# Side-chain swaps in a minibinder against NrdR

The target is the ATP-cone domain of the transcriptional repressor NrdR from Rhizobium etli.

Target sequence: LMVIKKTGRKVPFDRDKLVRSFEVALRKRPVERDRIERAVSGIVRRLESSGETEISSEQIGLQVLEAMKSLDDVGFVRYASVYRDFSLAED

Starting binder sequence: MTPEEKVQVAADNFLAAVNEVIKKPKSKKKQEEMIDALHEYLYVVFKQFTPEQAKAELERMIGIVQKKEEESGVDLSLAIDLLEIGVIVLEIFA

Predicted starting complex, target first:
């Protein structure tokens, strides 16, 4: 499974990057490691079930945002606020 | 100004705000000002630098803020977390 970056560059999918993104955003939050692992596994399962060999980084990011919101509102706000800085800079 | 100069100004403003939080760790006003300056810094870094340059700059800043936390004993973990999320956003989206 390959990830297509916004620049068009293709990189291998990296499950550990997903896990790290949840761990950082949820640091000191009351979210058990098992919930994080299940959320990441759910994202991976949805991506793999599509049958596609390539997926955009934006699709992955949206999956992360949705999962983060269901896990913890504070973690979601932290992640979304930084993503907003990035999105505004791209304009 | 050059991209490097714009980023340096935003970095200096953010670090000044970090130093104010260290001086008054319980001040909600100083904490809010630091977070505002951090978001401006992130925006400028994302705007001015390539993804590779931006990642290197954010990692540099993470190191500086971690050292300030260690030396002062003041909790700067929210700022460090937001900077680290900046690196992750670059890795996922850029």
């Amino acid at each position: 499974l390959m990830v297509i970056k916004k620049t068009g560059r293709k990189v291998p999918f990296d499950r550990d990057k997903l896990v790290r993104s949840f761990e950082v955003a949820l640091r000191k939050r009351p979210v058990e490691r098992d919930r994080i692992e299940r959320a990441v596994s759910g994202i991976v399962r949805r991506l793999e079930s599509s049958g596609e060999t390539e997926i955009s980084s934006e699709q992955i990011g949206l999956q992360v945002l949705e999962a983060m919101k269901s896990l913890d509102d504070v973690g979601f706000v932290r992640y979304a606020s930084v993503y907003r800085d990035f999105s505004l800079a791209e304009d | 100004m050059t991209p490097e100069e714009k980023v340096q100004v935003a970095a200096d403003n953010f670090l000044a705000a970090v130093n104010e939080v260290i001086k008054k760790p319980k001040s909600k006003k100083k904490q809010e000002e630091m977070i505002d300056a951090l978001h401006e810094y992130l925006y400028v870094v994302f705007k001015q630098f390539t993804p590779e340059q931006a990642k290197a700059e954010l990692e540099r800043m993470i190191g500086i803020v971690q050292k300030k936390e260690e030396e002062s004993g003041v909790d700067l973990s929210l700022a460090i977390d937001l900077l680290e999320i900046g690196v992750i956003v670059l890795e996922i989206f850029a």

All structures and outcomes here are computed predictions, not measurements.

## 1. Histidine 39 to phenylalanine

His39, in the binder's second helix, rests against the target's Ser81 and Asp85 and hydrogen-bonds to the aspartate. As long as this swap is included, the binder is predicted to fall far short of the starting design, which remains the working design.

The variant cannot be placed reliably on the target. Phenylalanine keeps a ring but lacks histidine's nitrogens, which probably suit these polar partners.

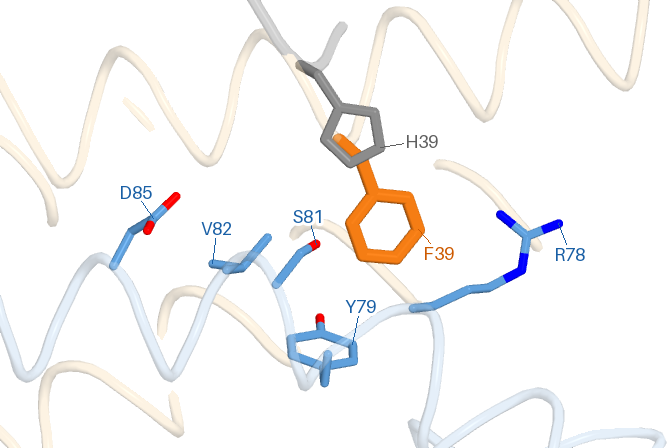
Histidine 39 to phenylalanine, with the old side chain gray, the new one orange, and target residues including Ser81 and Asp85 blue. Only one of the repeated predictions is pictured each time, with dashes for its possible hydrogen bonds; the text follows the consensus of the predictions, so the two can differ.

## 2. Glutamate 84 to lysine

Glu84, in the binder's fourth helix, forms a salt bridge with the target's Arg27. The binder with lysine here is expected to bind about as avidly as the working design, and the swap is not kept.

Lys84 only grazes the target's Val24. Since reversing the charge costs so little, the salt bridge seems dispensable.

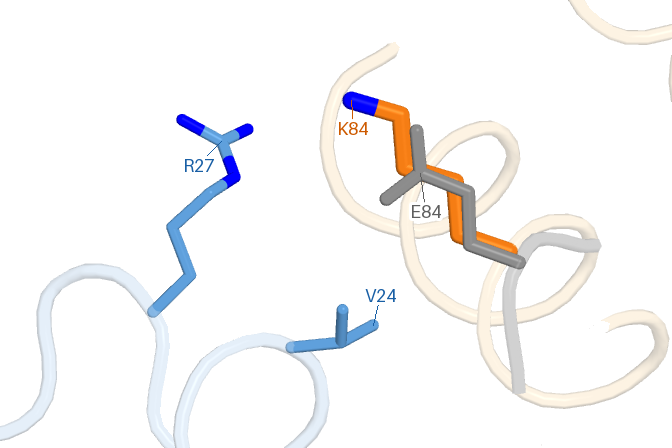
Glutamate 84 to lysine, beside the target's Val24 and Arg27.

## 3. Isoleucine 80 to tryptophan

The binder's Ile80, also in the fourth helix, makes glancing contact with the target's Arg27. With tryptophan, predicted binding comes out about equal to that of the working design, so isoleucine stays.

Trp80 lies against Arg27, but covering this flexible side chain apparently adds little.

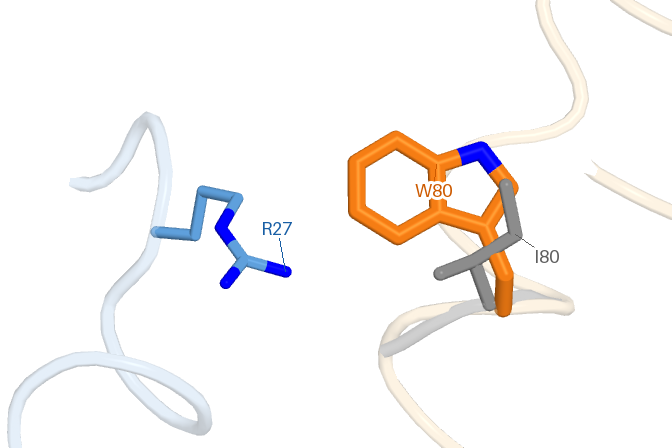
Isoleucine 80 to tryptophan, beside the target's Arg27.

## 4. Isoleucine 85 to arginine

Ile85, in the binder's fourth helix, nestles among the target's Ala25, Arg78, Tyr79 and Val82. Under this swap, modelled binding is far worse, and the working design keeps isoleucine.

No dependable bound arrangement emerges. A long, charged side chain likely fits poorly in this largely nonpolar site, especially beside the positive Arg78.

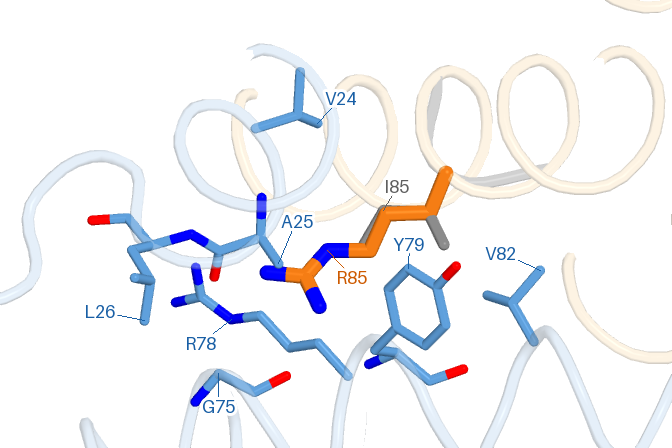
Isoleucine 85 to arginine, overlaid on the earlier design's pose among the target's Ala25, Arg78, Tyr79 and Val82.

## 5. Phenylalanine 93 to tyrosine

Phe93 ends the binder's fourth helix and touches the target's Ser57, Glu58, Gly61, Tyr83 and Phe86. When tyrosine is introduced into the working design, predicted binding improves, and the swap is carried forward.

Tyr93 keeps most of those neighbours, trades Glu58 for Ile60, and hydrogen-bonds to the target's Tyr79. The gain plausibly comes from giving the added hydroxyl a partner while preserving the ring's packing.

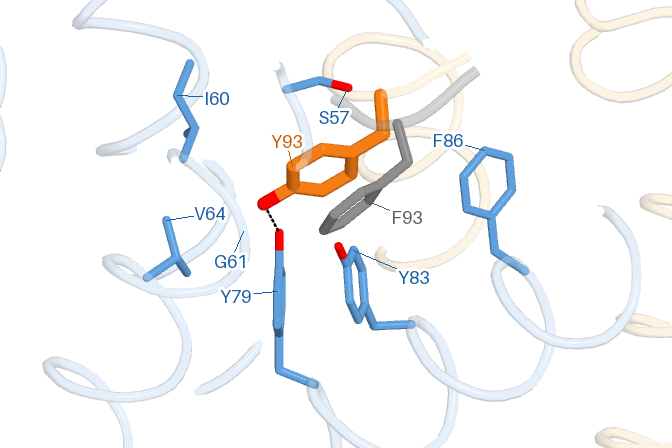
Phenylalanine 93 to tyrosine, with the target's Ser57, Ile60, Tyr79, Tyr83 and Phe86.

## 6. Isoleucine 88 to leucine

Ile88, in the binder's fourth helix, lies against Arg20, Ser21 and Val24 on a target helix. With leucine included, this variant is predicted to underperform the working design by a wide margin, and it is set aside.

Its position on the target is uncertain, so no contacts explain why such a modest change of shape costs so much in this sequence.

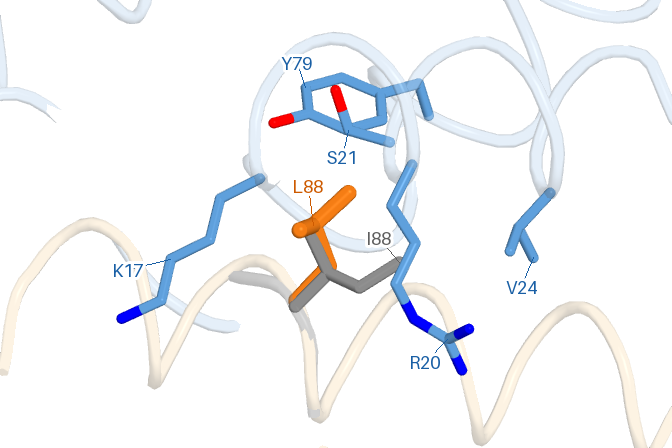
Isoleucine 88 to leucine, overlaid on the earlier design's pose near the target's Arg20, Ser21 and Val24.

## 7. Glycine 86 to tyrosine

Gly86, in the binder's fourth helix, just brushes the target's Val82. The binder with tyrosine here is expected to bind far less avidly than the working design, so glycine stays.

The prediction yields no trustworthy complex. There may be no room for a bulky ring where the helices approach each other.

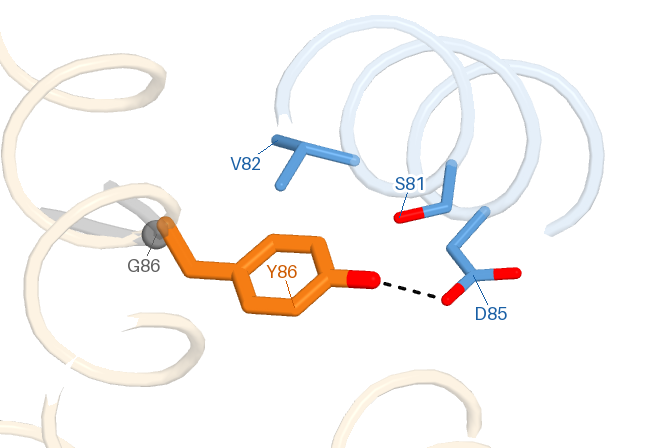
Glycine 86 to tyrosine, with the target's Ser81, Val82 and Asp85.

## 8. Phenylalanine 46 to isoleucine

Phe46, in the binder's second helix, covers the target's Val82, Asp85 and Phe86. With isoleucine, computed binding comes out weaker than for the working design, and the swap is dropped.

Ile46 touches the target's Asp85, Phe86 and Ala89. The binder's Tyr93 gains a backbone hydrogen bond to the target's Lys6, but binder residues Lys47, Ile92 and Tyr93 lose contact with the target's Ala89, Lys17 and Phe86, respectively. A side chain that branches next to the backbone may shift how the whole binder sits.

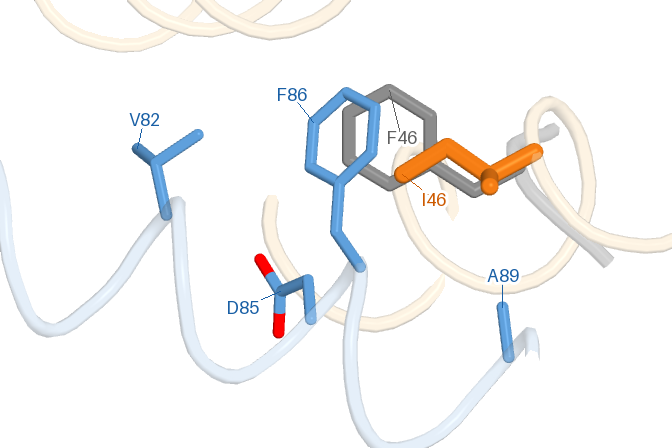
Phenylalanine 46 to isoleucine, with the target's Val82, Asp85, Phe86 and Ala89.

## 9. Isoleucine 88 to glutamine

This swap puts a polar amide where the binder's Ile88 meets the target's Arg20, Ser21 and Val24. Under it, predicted binding is far worse, and the working design is unchanged.

No reliable placement is found. Glutamine probably cannot replace the hydrophobic surface offered to this target helix.

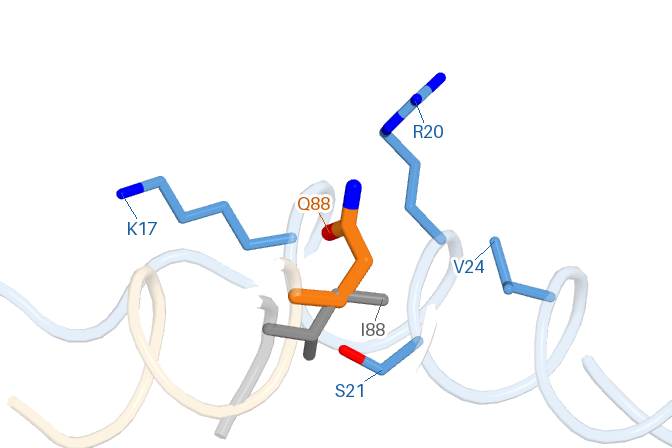
Isoleucine 88 to glutamine, with the target's Lys17, Arg20, Ser21 and Val24.

## 10. Glutamate 84 to isoleucine

The binder's Glu84 still pairs with the target's Arg27. When isoleucine takes its place, modelled binding improves, and the swap joins Tyr93 in the working design.

Ile84 presses against the target's Val24, as the binder's Asp81 now does too, while the binder's Phe46 loses contact with the target's Val82. Lysine also removes the salt bridge but brings no benefit, so nonpolar packing on Val24 is the likely source of the gain.

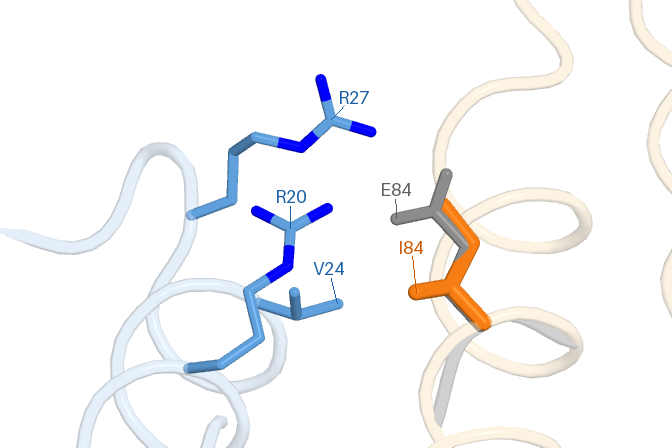
Glutamate 84 to isoleucine, with the target's Arg20, Val24 and Arg27.

## 11. Aspartate 81 to tryptophan

Asp81, in the binder's fourth helix, touches the target's Val24 and forms a salt bridge with its Arg27. As long as tryptophan is included, the binder is predicted to trail the working design badly, so aspartate stays.

The variant has no well-defined bound position. Losing the remaining bridge to Arg27, adding bulk, or both could be responsible.

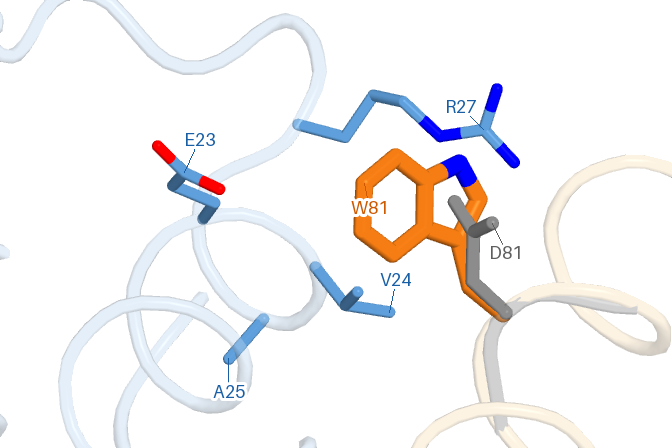
Aspartate 81 to tryptophan, overlaid on the earlier design's pose near the target's Val24 and Arg27.

## 12. Tyrosine 93 to asparagine

The binder's Tyr93 contacts the target's Ser57, Ile60, Gly61, Tyr83 and Phe86 and hydrogen-bonds to its Tyr79. The binder with asparagine is expected to bind far less avidly than the working design, which keeps tyrosine.

Asn93 makes only a backbone hydrogen bond to Ser57 and a contact with Phe86. Some packing shifts elsewhere, but a small polar group apparently cannot stand in for the ring.

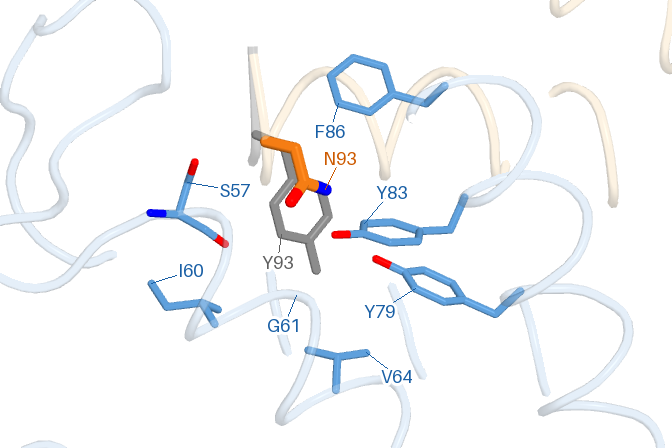
Tyrosine 93 to asparagine, with the target's Ser57, Ile60, Tyr79, Tyr83 and Phe86.

## 13. Isoleucine 88 to leucine

The binder's Ile88 still touches the target's Arg20, Ser21 and Val24, and the working design now carries Ile84 and Tyr93. With leucine, predicted binding comes out stronger, and the swap is carried forward.

The binder's Leu88 rests on Arg20 and Ser21 and gives up Val24. This variant differs from variant 6 only at position 84, one helical turn away, so the effect of leucine depends on that neighbour. Perhaps Ile84 now covers Val24, freeing position 88 from that job.

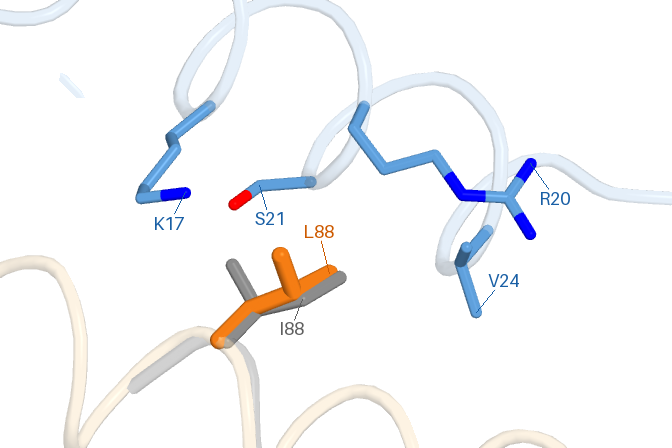
Isoleucine 88 to leucine, with the target's Lys17, Arg20, Ser21 and Val24.

## 14. Alanine 94 to serine

Ala94, the binder's C-terminal residue, touches the target's Phe86 and makes a backbone hydrogen bond to its Arg9. Under this swap, computed binding is essentially unaffected, and alanine stays.

Ser94 keeps Phe86 and moves the backbone bond to the target's Lys5, while the binder's Lys47 gains a hydrogen bond to the backbone of the target's Asp91. The chain end seems able to exchange partners at little cost.

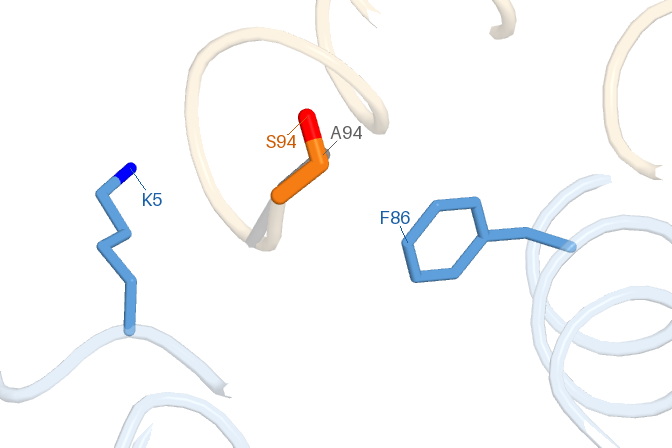
Alanine 94 to serine, with the target's Lys5 and Phe86.

## 15. Isoleucine 85 to valine

The binder's Ile85 now contacts the target's Val24, Ala25, Arg78, Tyr79 and Val82. When valine is introduced into the working design, predicted binding weakens, and the swap is dropped.

Val85 no longer reaches Ala25 or Arg78. The binder's Leu88 picks up the target's Val24, while the binder's Asp75 loses its salt bridge to the target's Lys28. One carbon smaller, valine probably underfills the site.

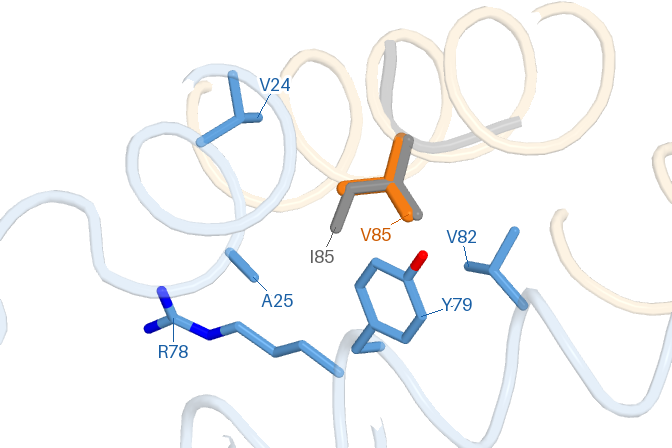
Isoleucine 85 to valine, with the target's Val24, Ala25, Arg78, Tyr79 and Val82.

## 16. Aspartate 75 to serine

Asp75, in a binder loop, forms a salt bridge with the target's Lys28. As long as serine is included, the binder is predicted to track the working design closely, and the swap is not kept.

Ser75 makes no lasting contact with the target. The bridge, linking two loops and probably exposed to water, seems to contribute little.

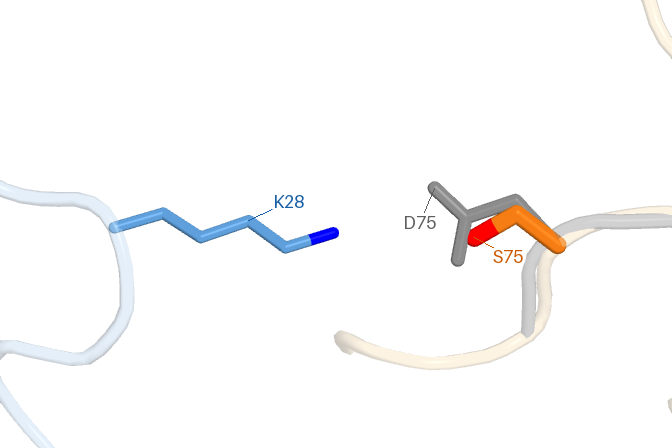
Aspartate 75 to serine, beside the target's Lys28.

## 17. Tyrosine 43 to lysine

Tyr43, in the binder's second helix, leans on the target's Leu88 and Ala89. The binder with lysine is expected to bind about as avidly as the working design, so tyrosine stays.

Lys43 touches the target's Asp85 instead, and the binder's His39 loses its hydrogen bond to the target's Ser81. Either the lost contacts are minor or the new one offsets them.

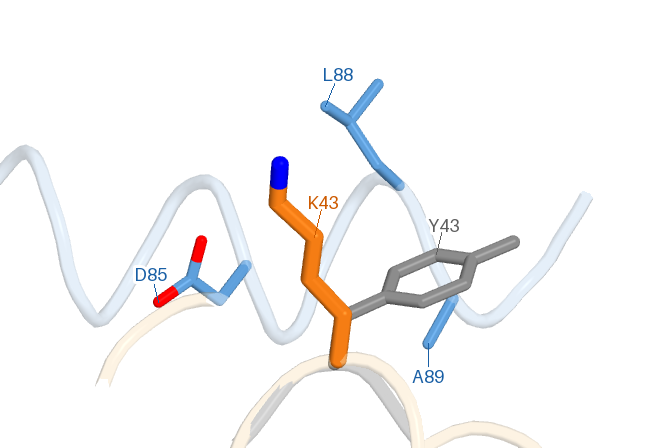
Tyrosine 43 to lysine, with the target's Asp85, Leu88 and Ala89.

## 18. Phenylalanine 46 to leucine

The binder's Phe46 now rests on the target's Asp85 and Phe86. With leucine, modelled binding comes out about equal to that of the working design, which keeps phenylalanine.

Leu46 preserves both contacts. The binder's Lys47 gains a hydrogen bond to the backbone of the target's Asp91, and the binder's Leu90 loses touch with the target's Phe86. A ring appears unnecessary here. Leucine's shape may fit better than isoleucine's, though the two swaps are made in different working designs.

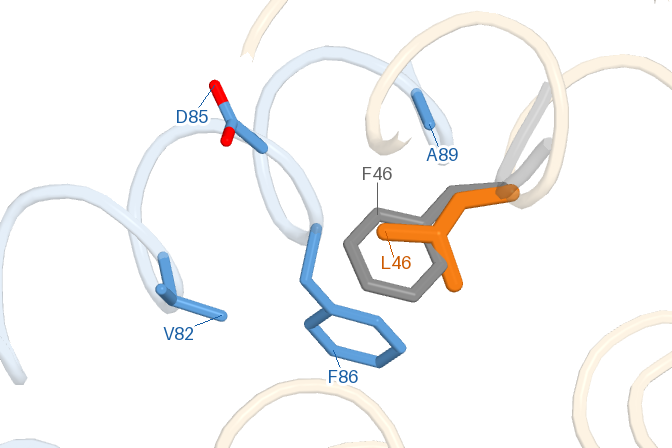
Phenylalanine 46 to leucine, with the target's Val82, Asp85, Phe86 and Ala89.

## 19. Glutamate 91 to tyrosine

Glu91, in the binder's fourth helix, lies along the target's Lys17, forms a salt bridge with it, and makes a backbone hydrogen bond to the target's Lys5. Under this swap, predicted binding is worse, and glutamate stays.

Tyr91 keeps the backbone bond and the packing on Lys17 and adds a hydrogen bond to the target's Asp14. However, the salt bridge disappears, as do the bonds from the binder's His39 and Asp75 to the target's Ser81 and Lys28. Those two are lost harmlessly in other variants, which points to the Lys17 charge pair as the likelier cause.

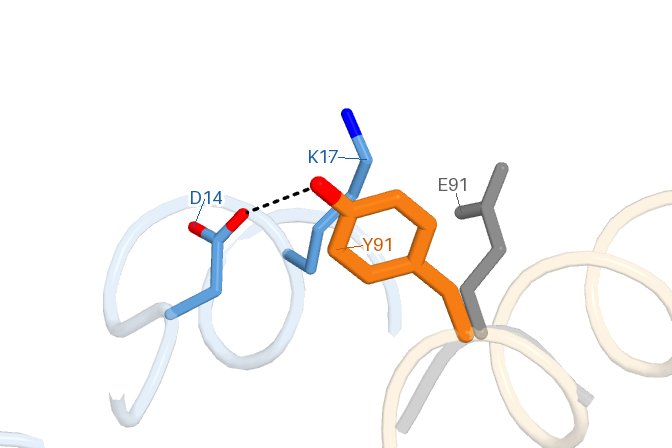
Glutamate 91 to tyrosine, with the target's Asp14 and Lys17.

## What this target wants from a binder

The best design is variant 13, which combines phenylalanine 93 to tyrosine, glutamate 84 to isoleucine and isoleucine 88 to leucine. It is predicted to bind far better than the starting design, with a confidently modelled interface.

Final binder sequence: MTPEEKVQVAADNFLAAVNEVIKKPKSKKKQEEMIDALHEYLYVVFKQFTPEQAKAELERMIGIVQKKEEESGVDLSLAIDLLIIGVLVLEIYA

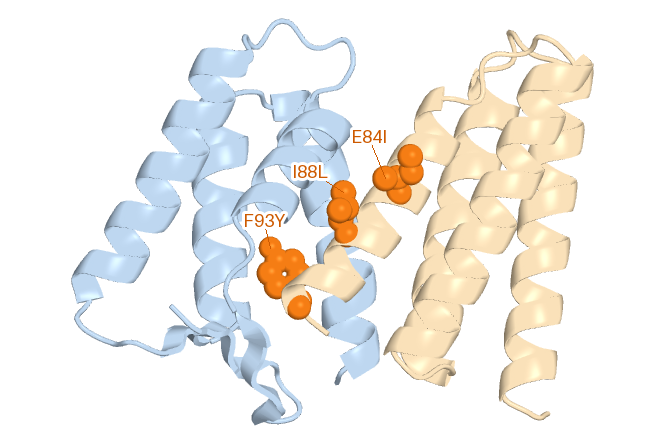
The final complex, with the target pale blue, the binder pale orange, and side chains that differ from the start as orange spheres.

The predictions favor a hydrophobic face on the binder's fourth helix. Ile85 fills the space between two target helices, Ile84 covers the target's Val24, and leucine at binder position 88 helps once Ile84 is present. Position 93 does best with an aromatic ring whose hydroxyl can reach the target's Tyr79.

Around this face, they favor acidic residues at binder positions 81 and 91, opposite the target's Arg27 and Lys17. On the second helix, they favor a hydrogen-bonding residue at 39, facing the target's Asp85, and phenylalanine or leucine at 46. Binder positions 43, 75, 80 and 94 tolerate the swaps tried.

The choices predicted to weaken binding, and so to avoid, are large rings at binder positions 81 and 86, arginine or valine at 85, polar amides at 88 and 93, phenylalanine at 39, isoleucine at 46 and tyrosine at 91.